# Mutations in a Minibinder against a UPF0033 Domain-Containing Protein from *Asticcacaulis*

## The site and the starting design

The most distinctive residue of this site was a phenylalanine on a β-strand of the target, with two further phenylalanines close by. The target was a UPF0033 domain-containing protein from *Asticcacaulis*, and the binder was a minibinder of 65 residues. All structures and outcomes described here were computed; none was measured in the laboratory.

Target sequence: MTNLTKYIVDARGHRCPVPTLRLRKRLEETSQGTVVILWVDDPMAKVDVPHFCNKNNYIITSFNFEGDFMTFAVTRSGAD

Starting design: SEIEFDIEEFAKAIAESPEHAERFKEFVEDMKKNAKSEDQKKQVEIFEKAGEVAVKIIKEKAGGG

Folding the sequences together gives this model.
């Protein structure tokens, strides 16, 4: 519990689909209910990340602007 | 589950580019067609509201004399 970077997907410097594919990979590697934080600076991510999450049944629990990049907190939806 | 999403903050970010706002609205319509779970449907409602706010922001900037 001492290193939270394993829950951070740093995709700055990359364009979609790289950020969303890395996000999915990390979500698949963590237990359901775990929140993963995507760091991204592609301007299209504001559009592509929500669309990608909807398609994959992922829920965006928060969005923040960090100046030079944005963050999406994402978790997997419950199994239905 | 709890969703703490600042619709106004997100809408402002989308509104920085009219092209992105238009693309986002198109994706919201696609999201509405594909949303299956209740969590997805609630999230799409949030995104739809954000898109509507973004359009209002763009119109106010363009229509303001």
């Amino acid at each position: 519990m001492t290193n939270l970077t394993k829950y951070i997907v740093d995709a700055r410097g990359h364009r979609c689909p790289v950020p969303t594919l890395r996000l999915r990979k990390r979500l698949e590697e963590t237990s359901q209910g775990t929140v993963v934080i995507l760091w991204v600076d592609d301007p299209m991510a504001k559009v592509d990340v929500p669309h990608f999450c909807n398609k994959n049944n992922y829920i965006i629990t928060s969005f923040n602007f960090e100046g030079d990049f944005m963050t999406f907190a994402v978790t997997r939806s419950g199994a239905d | 589950s709890e969703i703490e999403f600042d619709i106004e903050e997100f809408a402002k970010a989308i509104a920085e580019s009219p092209e992105h706002a238009e693309r986002f609205k198109e994706f919201v319509e696609d999201m509405k067609k594909n949303a299956k779970s209740e969590d997805q449907k609630k999230q799409v409602e949030i995104f739809e509201k954000a898109g509507e706010v973004a359009v209002k922001i763009i119109k106010e900037k363009a229509g303001g004399g």

The phenylalanine in question was the target's F63, with F65 and F72 as its aromatic neighbours. Around them the site had two other parts: a helical face running from P43 to N54, which included K46, V47, P50 and H51, and a strand edge from Y58 to S62. In the starting design, the binder's N-terminal loop lay along the strand, with F5 on I60, S62 and F63. Binder helix 1 covered the phenylalanines, helix 2 lay against the target's helical face, and helix 3 reached N54, the strand edge and P50. This was the first working design, and each mutant below was compared with the working design of its moment.

## H20Y + M31Y

Both mutations fell on binder helix 2. H20 had rested against the target's P43 and M44, and M31 against P50, H51 and N54. The double mutant was expected to be a much weaker binder, and the working design was kept. Neither tyrosine could be placed with confidence at the interface. Tyrosine is bulkier than histidine or methionine, so crowding is a plausible cause, but the pair does not show which position suffered.

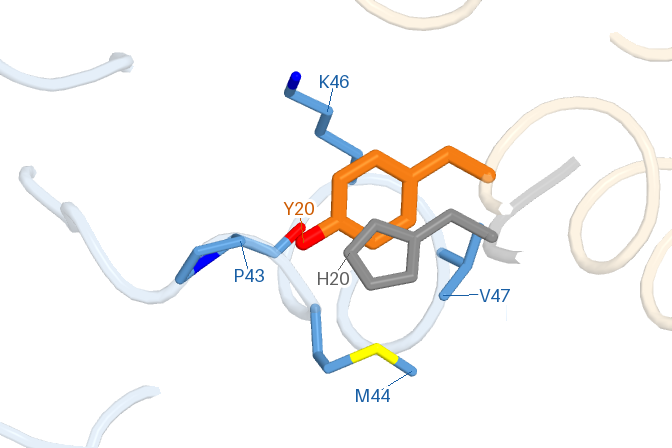
Close-up of H20Y near the target's P43, M44, K46 and V47, with the old side chain in gray, the new one in orange and the target's residues in blue. Dashes in these pictures mark polar contacts in a single prediction; the description keeps to bonds found in a majority of the models.

## F10I + F47Y

F10, on binder helix 1, had touched the target's K46, F63 and F72. F47, on helix 3, had covered P50 and I60. Together the mutations were predicted to be severely damaging, and neither was adopted. Both new side chains lacked a reliable position in the model. Isoleucine has no aromatic ring to set against F63 and F72, which may have contributed, although this mutant alone could not divide the loss between the two positions.

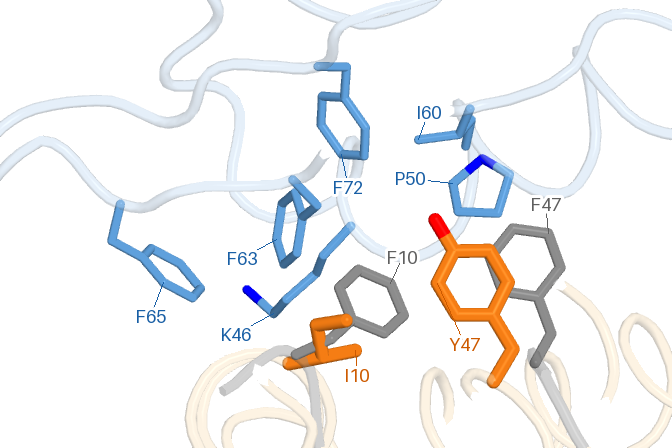
Close-up of F10I and F47Y with the target's K46, P50, I60, F63, F65 and F72.

## I14L + H20N

I14, on binder helix 1, had only grazed the target's K46, while H20 had rested on P43 and M44. Computed binding went down, and the working design stayed as it was. The new contacts did not explain this: L14 and its neighbour A13 both lay against K46, and the N20 side chain hydrogen-bonded to the backbone of P43 and touched V47. One possibility is that asparagine, smaller than histidine and without its ring, covered this patch less well.

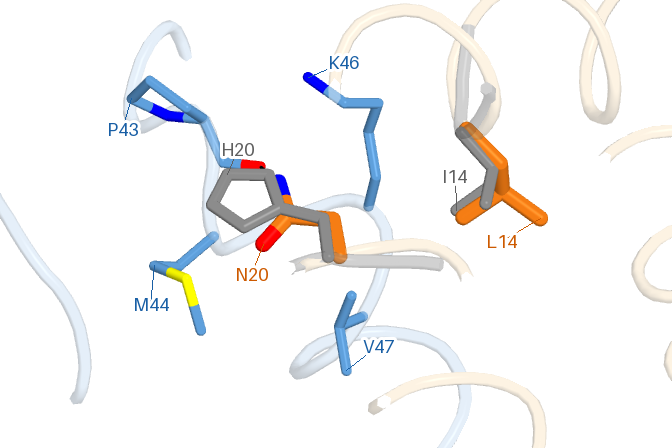
Close-up of H20N and I14L beside the target's P43, M44, K46 and V47.

## E4S + D30Y

In the binder's N-terminal loop, E4 had paired backbone to backbone with the target's T61. On helix 2, D30 had hydrogen-bonded to H51. The double mutant was expected to be a weaker binder, and it was set aside. Neither S4 nor Y30 was modelled in a dependable position. Tyrosine is much larger than aspartate and lacks its negative charge, so the link to H51 may have been hard to replace, but the share of each mutation remained unknown.

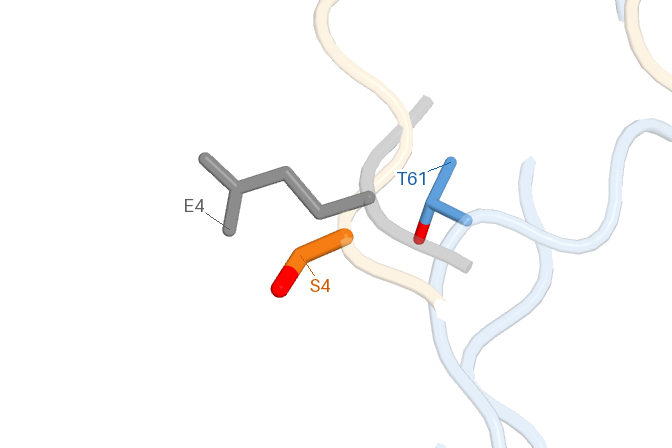
Close-up of E4S at the target's T61.

## E4N + E9K

E4 still held its backbone pairing with the target's T61, and E9, on binder helix 1, came only marginally near F63 and F65. This pair was predicted to be advantageous, so N4 and K9 entered the working design. N4 preserved the backbone pairing with T61, and K9 formed a hydrogen bond to N64. That new polar contact, made by a longer side chain of opposite charge, is a reasonable candidate for the gain, though the two mutations were not tested apart.

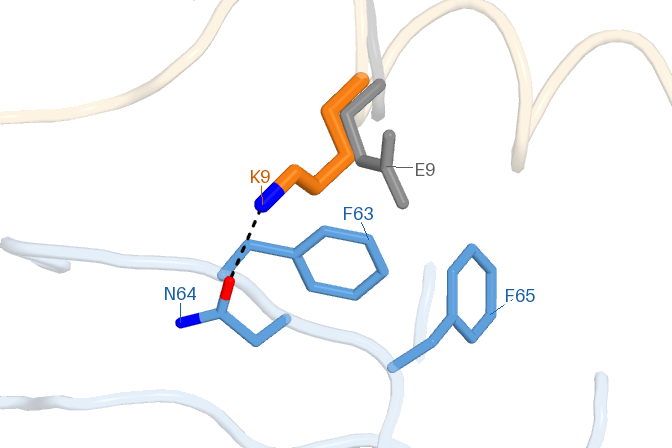
Close-up of E9K with the target's F63, N64 and F65.

## Q43K

Q43 sat on binder helix 3, facing the target's strand edge. Its side chain had hydrogen-bonded to the backbone of Y58 and I60 and had also rested on I59. The single mutation was predicted to be strongly damaging, and Q43 was retained. The model gave K43 no trustworthy placement. Lysine replaces the neutral amide of glutamine with a positive charge, and it probably could not take over the same bonds to the strand.

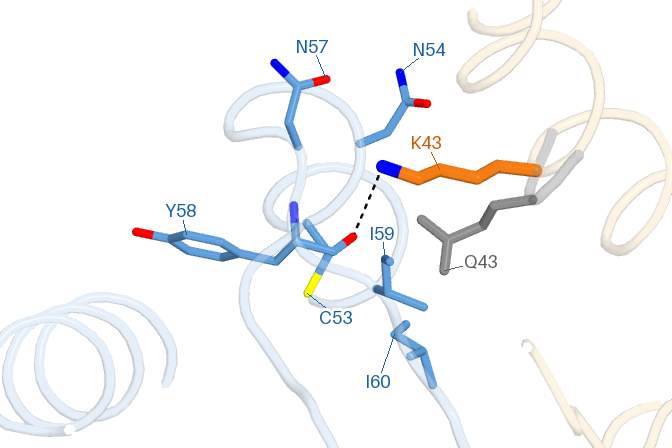
Close-up of Q43K with the target's C53, N54, N57, Y58, I59 and I60.

## F27H

F27, on binder helix 2, had lain against the target's V47 and H51. Computed binding went up when it became histidine, and H27 was carried forward. The new side chain kept its contact with H51 but not the one with V47. Elsewhere, K9 now touched F65, while H20 moved off K46. Histidine is still aromatic but more polar than phenylalanine, which may suit a position beside another histidine; the contact list alone does not settle the matter.

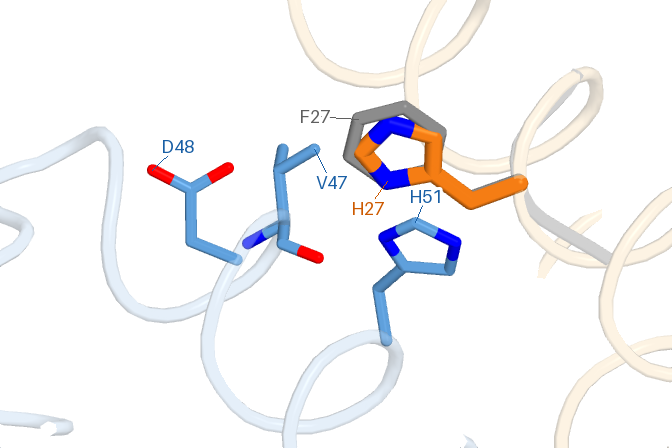
Close-up of F27H with the target's V47, D48 and H51.

## A13E

A13 was a small residue on binder helix 1, in contact with the target's F63 and F65. Its replacement by glutamate was predicted to be tolerated, with binding essentially unchanged, and the working design kept alanine. E13 touched the same two phenylalanines. H20 regained K46, whereas K9 lost F65. The longer, charged side chain apparently fitted here without adding anything useful, as might be expected of a charge placed next to aromatic rings.

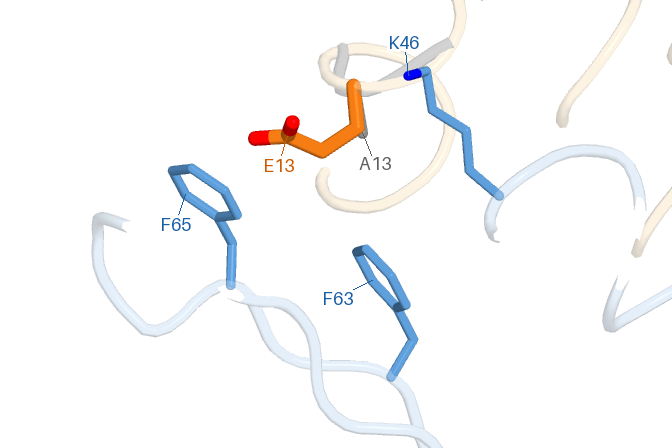
Close-up of A13E with the target's K46, F63 and F65.

## F47H

F47, on binder helix 3, covered the target's P50 and I60. As histidine, this position was expected to make the mutant a weaker binder, and phenylalanine was kept. H47 still met P50 but no longer I60. Histidine is smaller and considerably more polar than phenylalanine, so it was probably a poorer match for a patch formed by proline and isoleucine.

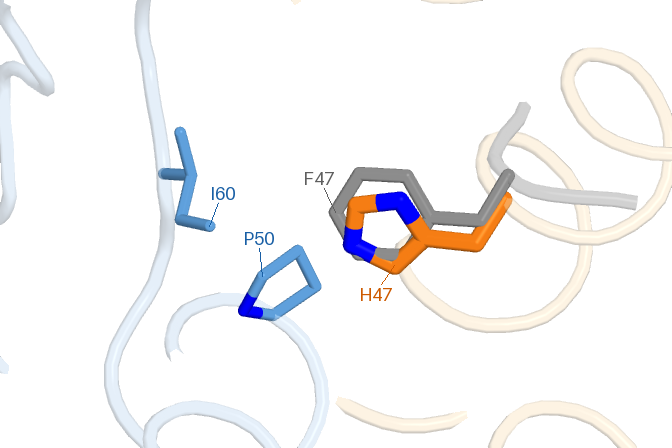
Close-up of F47H with the target's P50 and I60.

## R23K + F47Y

R23, on binder helix 2, touched the target's M44 in the working design, and F47 again covered P50 and I60. The double mutant was computed to bind about as well as its parent, so neither mutation was adopted. K23 lay against V47, and Y47 kept P50 while losing I60. Each replacement was conservative, one keeping the positive charge and the other the aromatic ring, which may be why little changed. Opposing effects could also have cancelled. The result makes F10I the likelier source of the damage in the earlier F10I + F47Y mutant, without proving it.

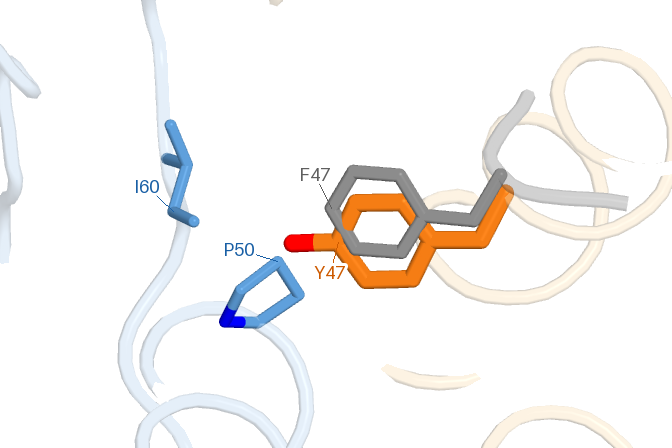
Close-up of F47Y with the target's P50 and I60.

## F47M

The same F47, over the target's P50 and I60, was next replaced by methionine. This mutation was predicted to be advantageous, and M47 joined the working design. The contacts do not explain the gain: M47 touched only P50, and K9 lost F65. Since histidine, tyrosine and methionine all gave up I60 with different outcomes, that contact was not decisive. Methionine's flexible, hydrophobic side chain may simply have suited this nonpolar patch.

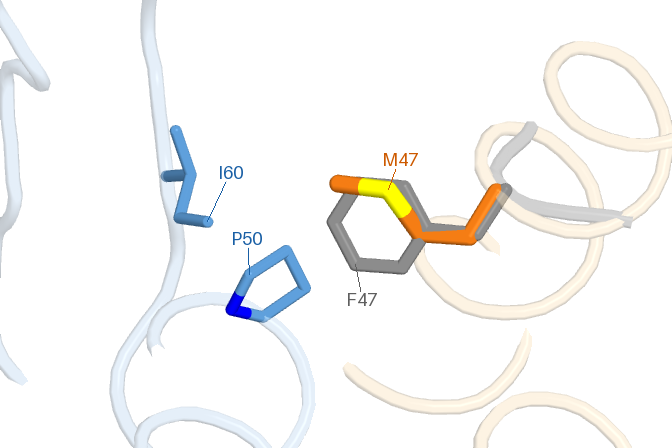
Close-up of F47M with the target's P50 and I60.

## I14L + Q43N

I14 still only skirted the target's K46. Q43 rested on I59 and I60, and its side chain hydrogen-bonded to the backbone of I60. The double mutant was expected to be a stronger binder, and L14 and N43 were both carried forward. L14 remained marginal to K46. N43 kept the bond to the I60 backbone and the contact with I59, while K9 regained F65 and A13 gained K46. Asparagine retains the amide that lysine lacked, in a shorter side chain, which is consistent with a good fit here. The gain, however, belongs to the pair.

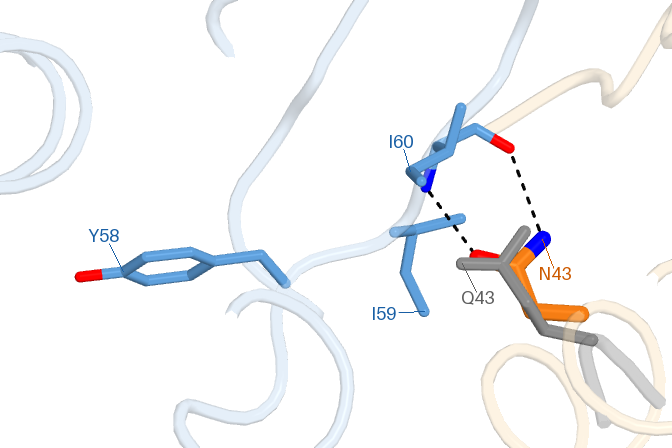
Close-up of Q43N with the target's Y58, I59 and I60.

## F5M + P18A

F5, in the binder's N-terminal loop, touched the target's I60, S62 and F63. P18, at helix 2, had no lasting contact with the target. Computed binding went down, and both original residues stayed. M5 held I60 and F63 but lost S62. L14 settled on K46, A13 left it, and the backbone hydrogen bond from M31 to N54 disappeared. Methionine has no aromatic ring to offer F63, a likely handicap, though P18A could also have played a part.

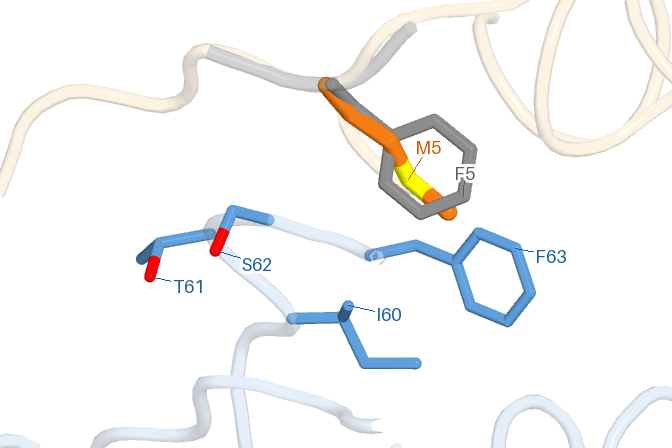
Close-up of F5M in the F5M + P18A mutant, with the target's I60, T61, S62 and F63.

## F5M

Here the loop mutation was made alone, again replacing the F5 that lay on the target's I60, S62 and F63. It too was predicted to be damaging, and F5 was kept. M5 again reached I60 and F63 without S62, and N43 gained a contact with I60 that did not compensate. F5M was therefore harmful by itself, which supports a role for the aromatic ring. P18A is not needed to explain the previous result, although its own effect was not isolated.

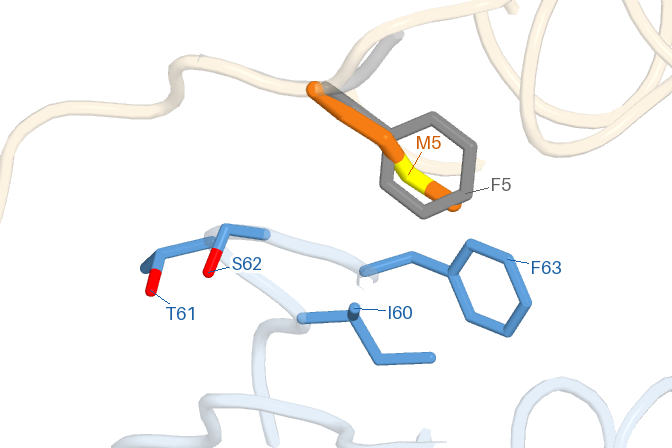
Close-up of F5M as a single mutation, with the target's I60, T61, S62 and F63.

## L14Q + M31K

L14 lay at the margin of the target's K46. M31 rested on P50, H51 and N54, and its backbone hydrogen-bonded to N54. The double mutant was expected to be a far weaker binder and was not adopted. Neither Q14 nor K31 was positioned with any certainty. Putting a positive charge in place of a hydrophobic side chain near P50 probably hurt, but L14Q also exchanged a nonpolar residue for a polar one, and the two effects cannot be separated.

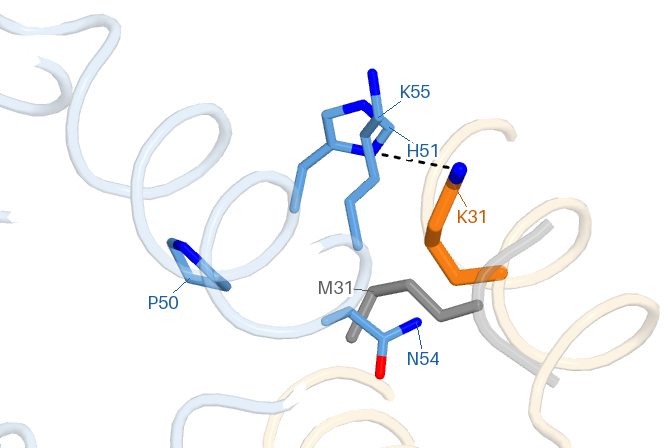
Close-up of M31K with the target's P50, H51, N54 and K55.

## L14F + N34L

L14 remained marginal to the target's K46, and N34, on binder helix 2, was similarly marginal to N54. This combination was predicted to be highly damaging, and the working design was left unchanged. F14 did gain K46 and V47, H20 hydrogen-bonded to K46 and rested on it, and H27 reached V47. L34 stayed peripheral, near N54 and K55. Against this, K9 lost F65, and A13 lost both K46 and F65. The bulk of phenylalanine may have disturbed its neighbours on helix 1, but the contacts do not fully account for so large a loss.

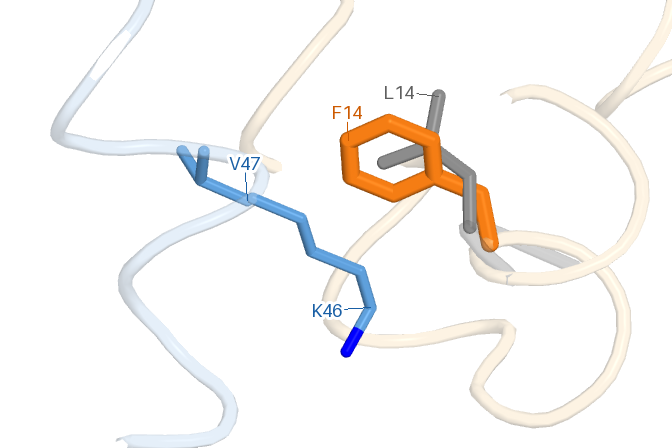
Close-up of L14F with the target's K46 and V47.

## The final design

The best design overall was the working design carrying E4N, E9K, I14L, F27H, Q43N and F47M. It was predicted to be a far stronger binder than the starting design, and its interface was modelled with confidence.

Final design: SEINFDIEKFAKALAESPEHAERFKEHVEDMKKNAKSEDQKKNVEIMEKAGEVAVKIIKEKAGGG

In the final model, K9 hydrogen-bonded to the target's N64 and touched F63 and F65. The H27 side chain hydrogen-bonded to the backbone of V47 and rested on H51. N43 bonded to the backbone of I60, and M47 covered both P50 and I60.

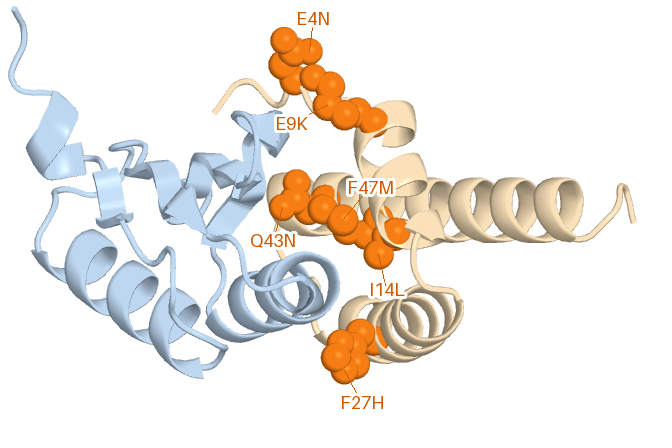
The whole final complex, with the target in pale blue, the binder in pale orange and the side chains that differ from the start shown as orange spheres.

## What this target wants from a binder

The predictions favor aromatic side chains against the target's F63. Phenylalanine at binder position 5 has the clearest support, since methionine alone was damaging there. Phenylalanine at position 10 also looks important, but its only replacement was tested together with another mutation. Beside them, position 9 favors lysine, which can reach N64, and position 13 can stay small, as glutamate brought no benefit.

At the strand edge, position 43 wants a neutral amide able to bond to the backbone of I60. Glutamine and asparagine both served, whereas lysine was strongly damaging. Position 4 pairs with T61 through its backbone, so its side chain may matter less, though serine and asparagine were tried only in pairs.

Over P50 and I60, position 47 favors a flexible hydrophobic residue. Methionine was better than phenylalanine, tyrosine appeared tolerable, and histidine was unfavorable. Histidine did suit position 27, beside H51, so the same residue can help on one part of this target and harm on another.

The remaining lessons are more tentative, because they rest on paired mutations. The predictions favor keeping H20 over P43 and M44, M31 over P50 and N54, and D30 near H51. At position 14, leucine was acceptable, while glutamine and phenylalanine appeared only in strongly damaging pairs. What to avoid, on this evidence, is a lysine facing the strand edge, the loss of the ring at position 5, and, more cautiously, bulky or charged replacements along the helical face. Added contacts alone were a poor guide: some mutants gained them and were still predicted to bind less well.